Mutating a minibinder against HSDR_N

The target is the N terminus of a type I restriction enzyme R protein (HSDR_N) from Bacteroidota.

Target sequence: MKIEIIVKNIKDAINVLLEKETGNLARGLNELNISTHLAFYLKPFFPQFDVDPEYNGDIDKPNDRKALDIAENRMMEIGFKPNENDNYKISPDIIIHRRQTNDHNLVVIEVKKDSHTRKHKEFDLIKLEHLTIDFLGNHYNYKLGIAIIFGTKKNTGKYDIRFFQNGREFLEENIV

Starting binder: MILEPYEYKLPSGKLVGILALENFDGSRYYVVYNEKGKVLEKKDADKEQLFDEEWRDEIYKELDERYK

Folding the sequences together gives this model.
């Protein structure tokens, strides 16, 4: 599937979420609730894939963790403290893939609210870099990494979106 | 940003990797990691230095001494 089509489908699903979940977003429900609903609205746009929120299956396999172990080291260098950040998960918020294989890892998504700290948002960006590479023994190698930041309070109904491929961020305007 | 790592064989026969990284503020560094992904060292560096063979040879000499 071409990146342009993936991005369009993601944005369309986000817009469905914003339309149907305005009350929940305005009340400031937690990111797990947002991720679960977004995964539900994503599925119709990706009928040949599995869309799984809070996936922790094969991501945590020890022999495939080199990329994630280095990512955790990078997070610790900017202030991640495992004992003090027990609510931060290394596993992705949402993945679009085919279950039981790593041959069809299409999209990995991290969700935050604009009320989250810059540091916690940066942890997600580091994770997306390491989940989109094909080296360091990384069998996950998602084709596209996406960071979504949903607006809260006066910014309810708005969002920011950032894209990652091959271990680096790229701008939407540079999609070919 | 993550660049593809360069792997180096120590005199002991064990492998280490050298991974070039760029932080979101544009600062650059590399890490040395072992076969299991444990980070052994972190050092600041320019990205261009990591592709310079003479600079890499200096790193290898340091690794040879440090991890005999």
């Amino acid at each position: 599937m071409k990146i342009e089509i993936i991005v369009k489908n993601i944005k369309d699903a986000i817009n469905v979420l914003l339309e149907k979940e305005t009350g929940n977003l305005a009340r400031g429900l937690n990111e797990l609730n947002i991720s679960t609903h977004l995964a539900f609205y994503l599925k119709p746009f990706f009928p040949q894939f599995d869309v799984d929120p809070e996936y922790n299956g094969d991501i945590d396999k020890p022999n495939d963790r080199k990329a994630l172990d280095i990512a955790e080291n990078r997070m610790m260098e900017i202030g991640f403290k495992p004992n003090e950040n027990d609510n931060y998960k290394i596993s992705p918020d949402i993945i679009i893939h085919r279950r039981q294989t790593n041959d069809h890892n299409l999209v990995v998504i991290e969700v935050k609210k604009d009320s989250h700290t810059r540091k916690h948002k940066e942890f997600d960006l580091i994770k997306l870099e390491h989940l989109t590479i094909d080296f360091l023994g990384n069998h996950y190698n998602y084709k596209l990494g996406i960071a979504i930041i949903f607006g809260t309070k006066k910014n309810t109904g708005k969002y920011d979106i950032r894209f990652f491929q091959n271990g680096r961020e790229f701008l939407e305007e540079n999609i070919v | 940003m993550i660049l593809e790592p360069y792997e180096y064989k120590l005199p002991s026969g064990k492998l280490v990797g050298i991974l070039a990284l760029e932080n979101f503020d544009g600062s650059r560094y590399y890490v040395v990691y072992n076969e299991k992904g444990k980070v052994l060292e972190k050092k600041d560096a320019d990205k261009e230095q990591l592709f310079d063979e003479e600079w890499r040879d200096e790193i290898y000499k340091e690794l040879d001494e440090r991890y005999k």

All structures and binding changes here are computed predictions, not laboratory measurements.

Problem: The first round makes I2Y/L19H in the starting binder, our baseline. On the first strand, I2 nestles against target E129, H130, I133 and F135 and forms a backbone hydrogen bond with G167. On the second, L19 meets target I70 and L136. Is this variant predicted to bind worse than the baseline?

Solution: Yes, far worse, and the model cannot place it reliably. Both mutations put polar rings against largely greasy surfaces, so either could be responsible.

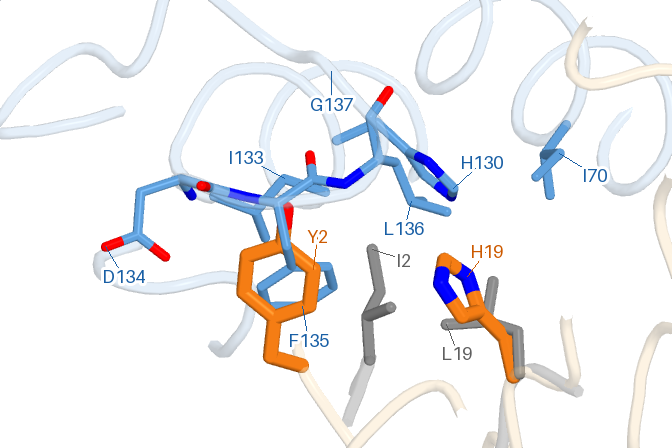
I2Y/L19H overlaid on the baseline pose near target I70, I133, F135 and L136, with old side chains gray, new ones orange and target residues blue. Only one of the repeated predictions is pictured each time, with dashes for its possible hydrogen bonds; the discussion ignores those that don't recur across predictions.

Problem: L19P/V39T changes the same leucine and a loop valine that rests on target N73. How does predicted binding shift, if at all?

Solution: It shifts sharply downward, with no dependable pose. Proline lacks a backbone NH and may disrupt the strand, though V39T could contribute.

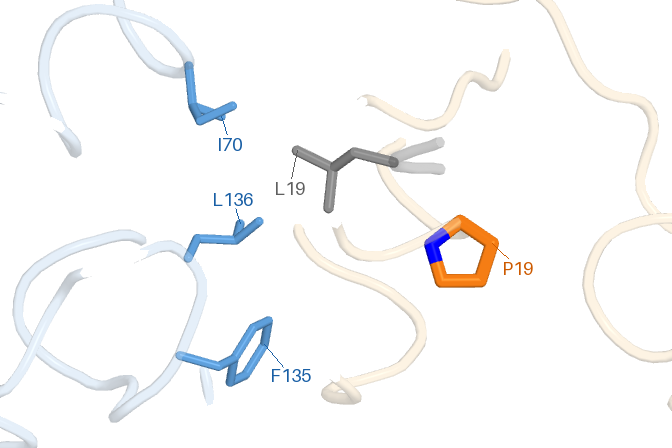
L19P near target I70, F135 and L136.

Problem: In L3S/E22D/F24L, binder L3 has no lasting contact, E22 grazes target R74, and the loop residue F24 lies against target L125, I126 and E129. Does this make a weaker predicted binder?

Solution: Yes, weaker, and its placement is uncertain. Leucine may cover that helical patch less well than a broad aromatic ring.

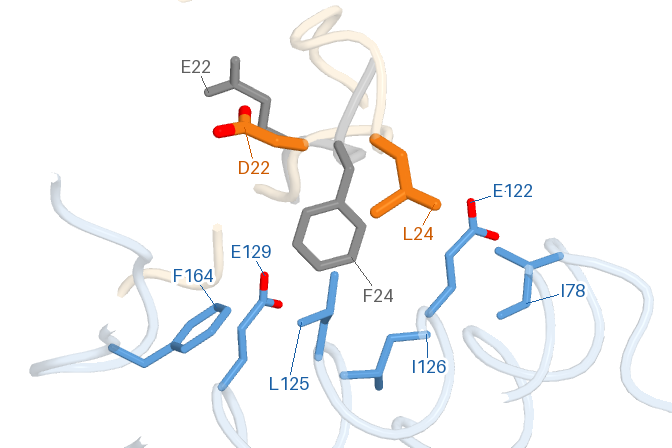
F24L and E22D, with target I78, E122, L125, I126 and E129.

Problem: I2V/K42M shortens the isoleucine beside target I133 and replaces a fourth-strand lysine that forms a salt bridge with target E77. Is the binder predicted to improve?

Solution: It appears not; binding worsens greatly and no clear pose emerges. Valine offers less surface and methionine no charge, and either loss could matter.

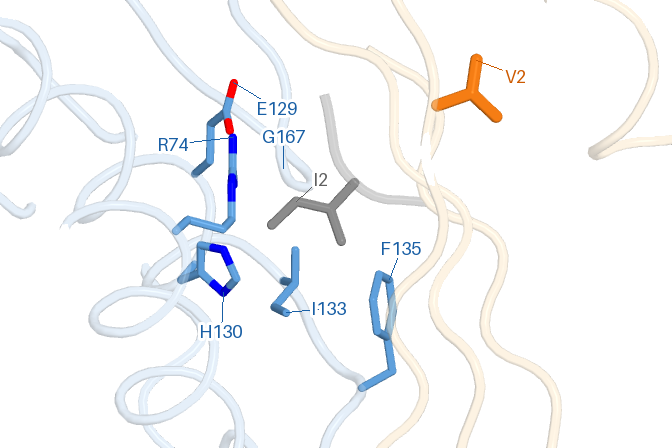
I2V overlaid on the baseline pose near target E129, H130, I133 and F135.

Problem: L3K/E22D/E35L alters peripheral residues. Binder L3 makes no steady contact, while E22 and the loop residue E35 only brush target R74 and K66, respectively. Is predicted binding worse than the baseline's?

Solution: Yes, much worse, with the pose unresolved. Such light contacts do not explain the drop, although shedding negative charge near a basic target helix might.

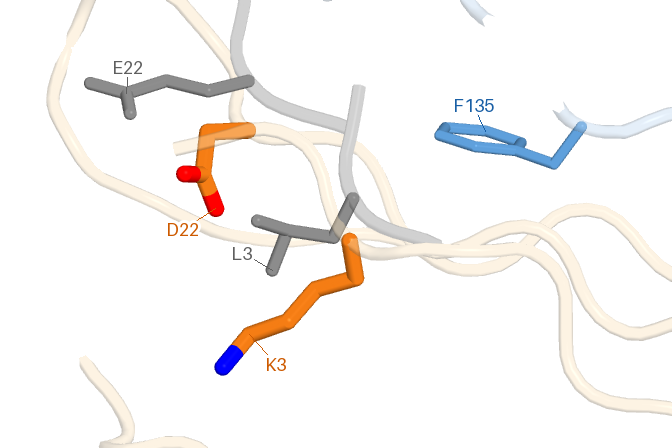
L3K and E22D overlaid on the baseline pose, with target F135.

Problem: L3F/L21R changes L3 again, along with a second-strand leucine that leans on target R74. Which way, if any, does modelled binding move?

Solution: Steeply downward, without a trustworthy pose. Repulsion between binder R21 and target R74 is plausible, but L3F is not tested separately.

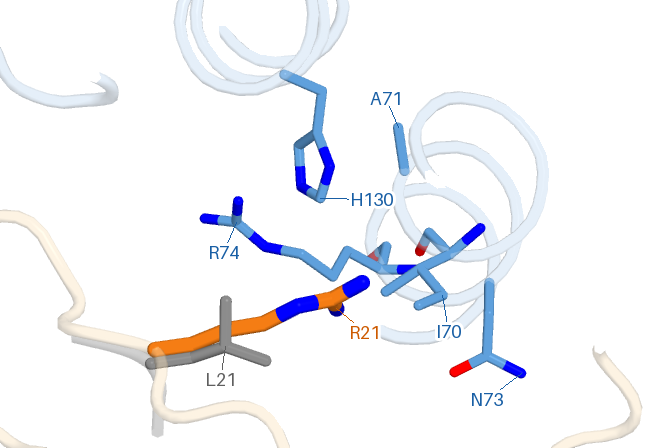
L21R overlaid on the baseline pose near target I70, N73, R74 and H130.

Problem: L21S/V39L/K42I replaces the binder residues touching target R74, N73 and E77, in that order. Does it weaken predicted binding?

Solution: Yes, and the model is unsure where the binder sits. Serine is probably too short to cover R74, and isoleucine cannot form the salt bridge with E77.

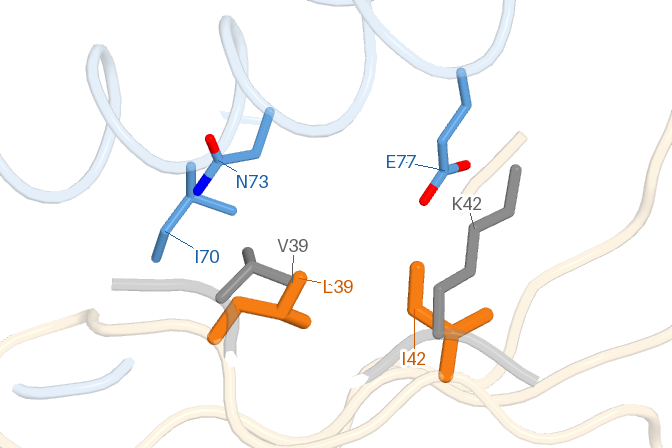
V39L and K42I near target I70, N73 and E77.

Problem: In I2E/N34D/G37Y, binder I2 gives up its fit against target I133 and F135. Binder N34 skims target K66, and G37 skims target K66, D69 and I70. Is an improvement predicted?

Solution: It appears not; binding falls a long way and the pose is undetermined. Glutamate likely suits that greasy site poorly, especially beside target E129, and tyrosine may crowd the binder's loop.

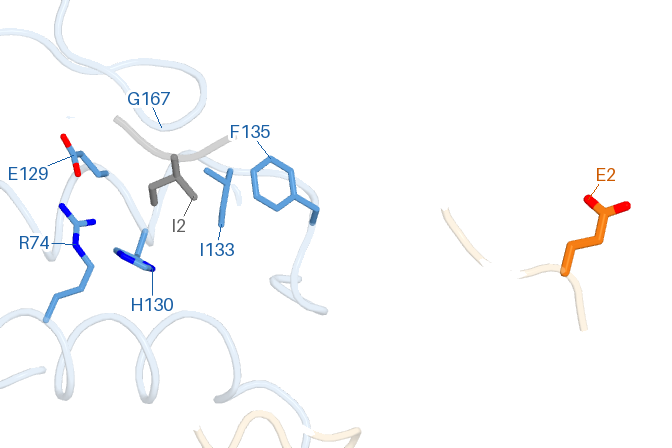
I2E overlaid on the baseline pose near target E129, H130, I133 and F135.

Problem: L3Y/L21E revisits the uninvolved L3 and the leucine against target R74. Is this variant expected to bind worse than the baseline?

Solution: No, they are comparable, and the baseline stays. Binder E21 keeps the contact with R74 and adds a salt bridge, while Y3 grazes target R168. The pose shifts: binder E7 and L15 reach target L136, but I2 leaves F135, L19 leaves I70 and Y33 leaves L136. Gains and losses may cancel.

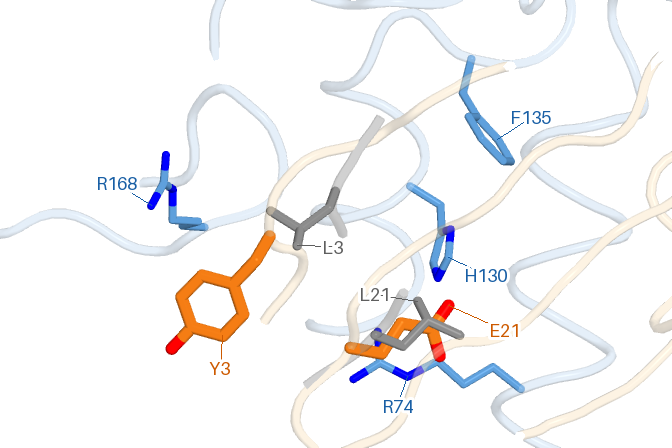
L21E and L3Y, with target R74, H130, F135 and R168.

Problem: In P5K/K43E/R66K, the first-strand P5 sits against target F135, while binder K43 and R66 have no regular target contact. How does predicted binding respond, if at all?

Solution: It shifts strongly upward, and all three mutations enter the baseline. Binder K5 lies along target I133, D134 and F135 and hydrogen bonds to the D134 backbone; the other two remain off the interface. As the pose shifts, binder E7 hydrogen bonds to the target L136 backbone, L15 meets L136, and L19 trades I70 for F135. Binder I2 loses target F135, and V39 loosens from N73. Lysine's long chain and polar tip seem suited to this loop, though no variant isolates it.

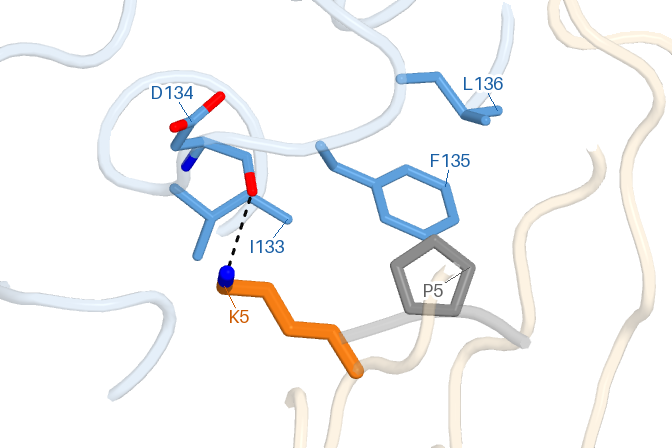
P5K beside target I133, D134, F135 and L136.

Problem: Next is Y6W/F24N/Y33L. Binder Y6 brushes target F135, F24 now covers target I78, E122, L125 and I126, and the third-strand Y33 meets target I70 and F135. Is the result a weaker binder in the model?

Solution: Yes, much weaker. W6 still only brushes F135, and L33 keeps its partners and adds L136, but N24 loses hold of the helical patch. Binder I2 also leaves target I133, K5 stops resting on D134, and the K42 salt bridge breaks. As with F24L, losing the ring is a likely cause.

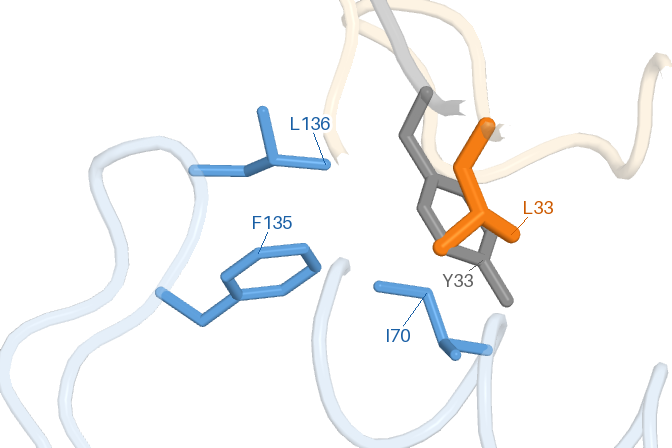
Y33L near target I70, F135 and L136.

Problem: E22R/V39P changes binder residues in light contact with target R74 and N73, respectively. Does the prediction improve?

Solution: It appears not; binding worsens. R22 has no steady contact, and P39 still grazes N73. Farther off, binder I2 loses target G167, hydrogen bond included, and K5 no longer rests on D134. Repulsion from R74 or a stiffened loop may unsettle the fit.

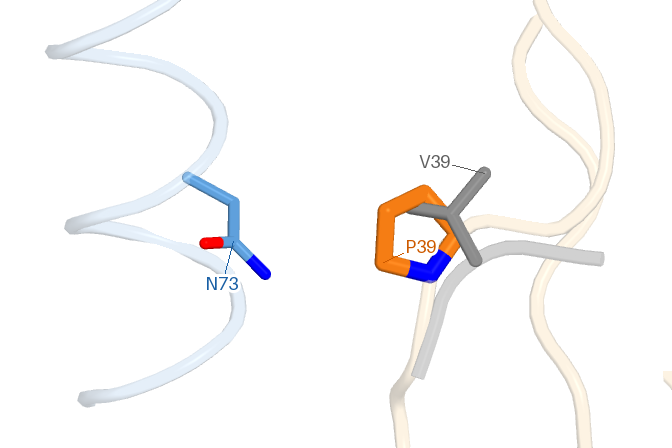
V39P beside target N73.

Problem: L15Q/L19V replaces two second-strand leucines, which contact target L136 and F135, respectively. Is computed binding worse than the baseline's?

Solution: Yes, far worse. Q15 hardly reaches L136, V19 stays on F135, and binder F24 loses target I78. A polar residue and a shorter one probably cover this hydrophobic loop less well.

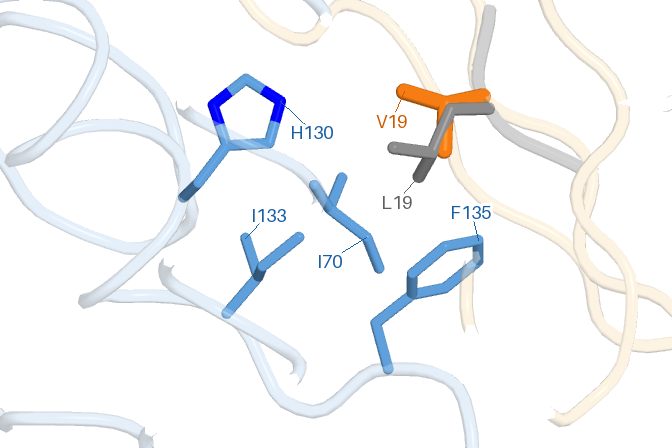
L19V near target I70, H130, I133 and F135.

Problem: In E4N/L50P, binder E4 just reaches target R168, and L50 lies in a loop with no lasting target contact. Does predicted binding shift?

Solution: It shifts upward, and both mutations join the baseline. N4 still grazes R168 and P50 stays off the interface, so the contacts do not explain the gain. Proline might steady the binder's loop.

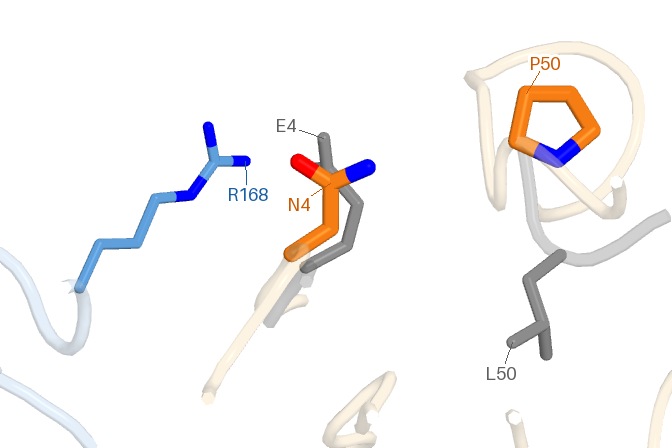
E4N and L50P, with target R168.

Problem: I2L/K5Q/G37I changes I2, which touches target E129, H130 and I133 and makes backbone hydrogen bonds with G167 and R168. Binder K5 lines target I133 to F135, and G37 skims target K66 and I70. Does predicted binding weaken?

Solution: Yes, greatly, and no reliable pose remains. Position 2 may need isoleucine's exact shape, but losing the lysine or the loop glycine could also explain it.

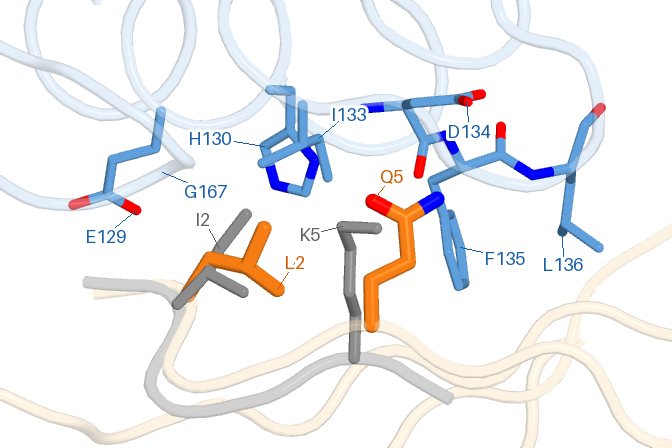
I2L/K5Q overlaid on the baseline pose near target H130, I133, D134, F135 and G167.

The best design carries E4N/P5K/K43E/L50P/R66K and is predicted to bind far better than the start, with a confidently modelled interface.

Final binder: MILNKYEYKLPSGKLVGILALENFDGSRYYVVYNEKGKVLEKEDADKEQPFDEEWRDEIYKELDEKYK

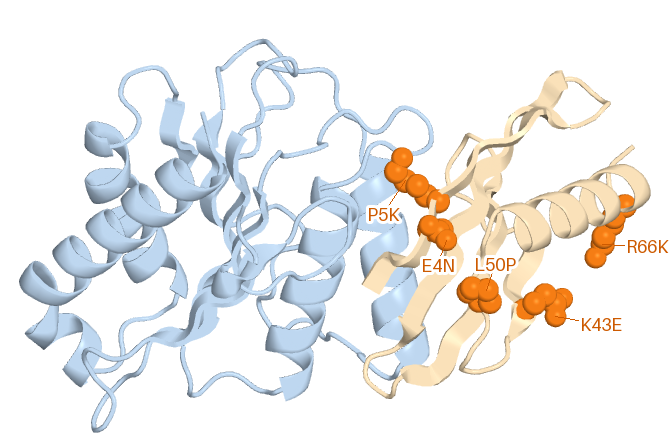
The final complex, with the target pale blue, the binder pale orange and side chains that differ from the start as orange spheres.

What does this target want? The predictions favor a first strand that hydrogen bonds to target E129, G167 and R168 through its backbone, with isoleucine at position 2, and with K5 and E7 bonding to the target backbone at D134 and L136. They favor hydrophobic cover from binder L15, L19 and Y33 over target L136, F135 and I70, and an aromatic F24 against target L125 and I126. Along the target's charged helix, they favor lysine at binder position 42 opposite E77, and accept leucine or glutamate at 21 opposite R74.

They disfavor positive charge facing target R74, polar or smaller replacements at the hydrophobic contacts, and proline at binder position 19. Since every round combines mutations, each preference remains an inference.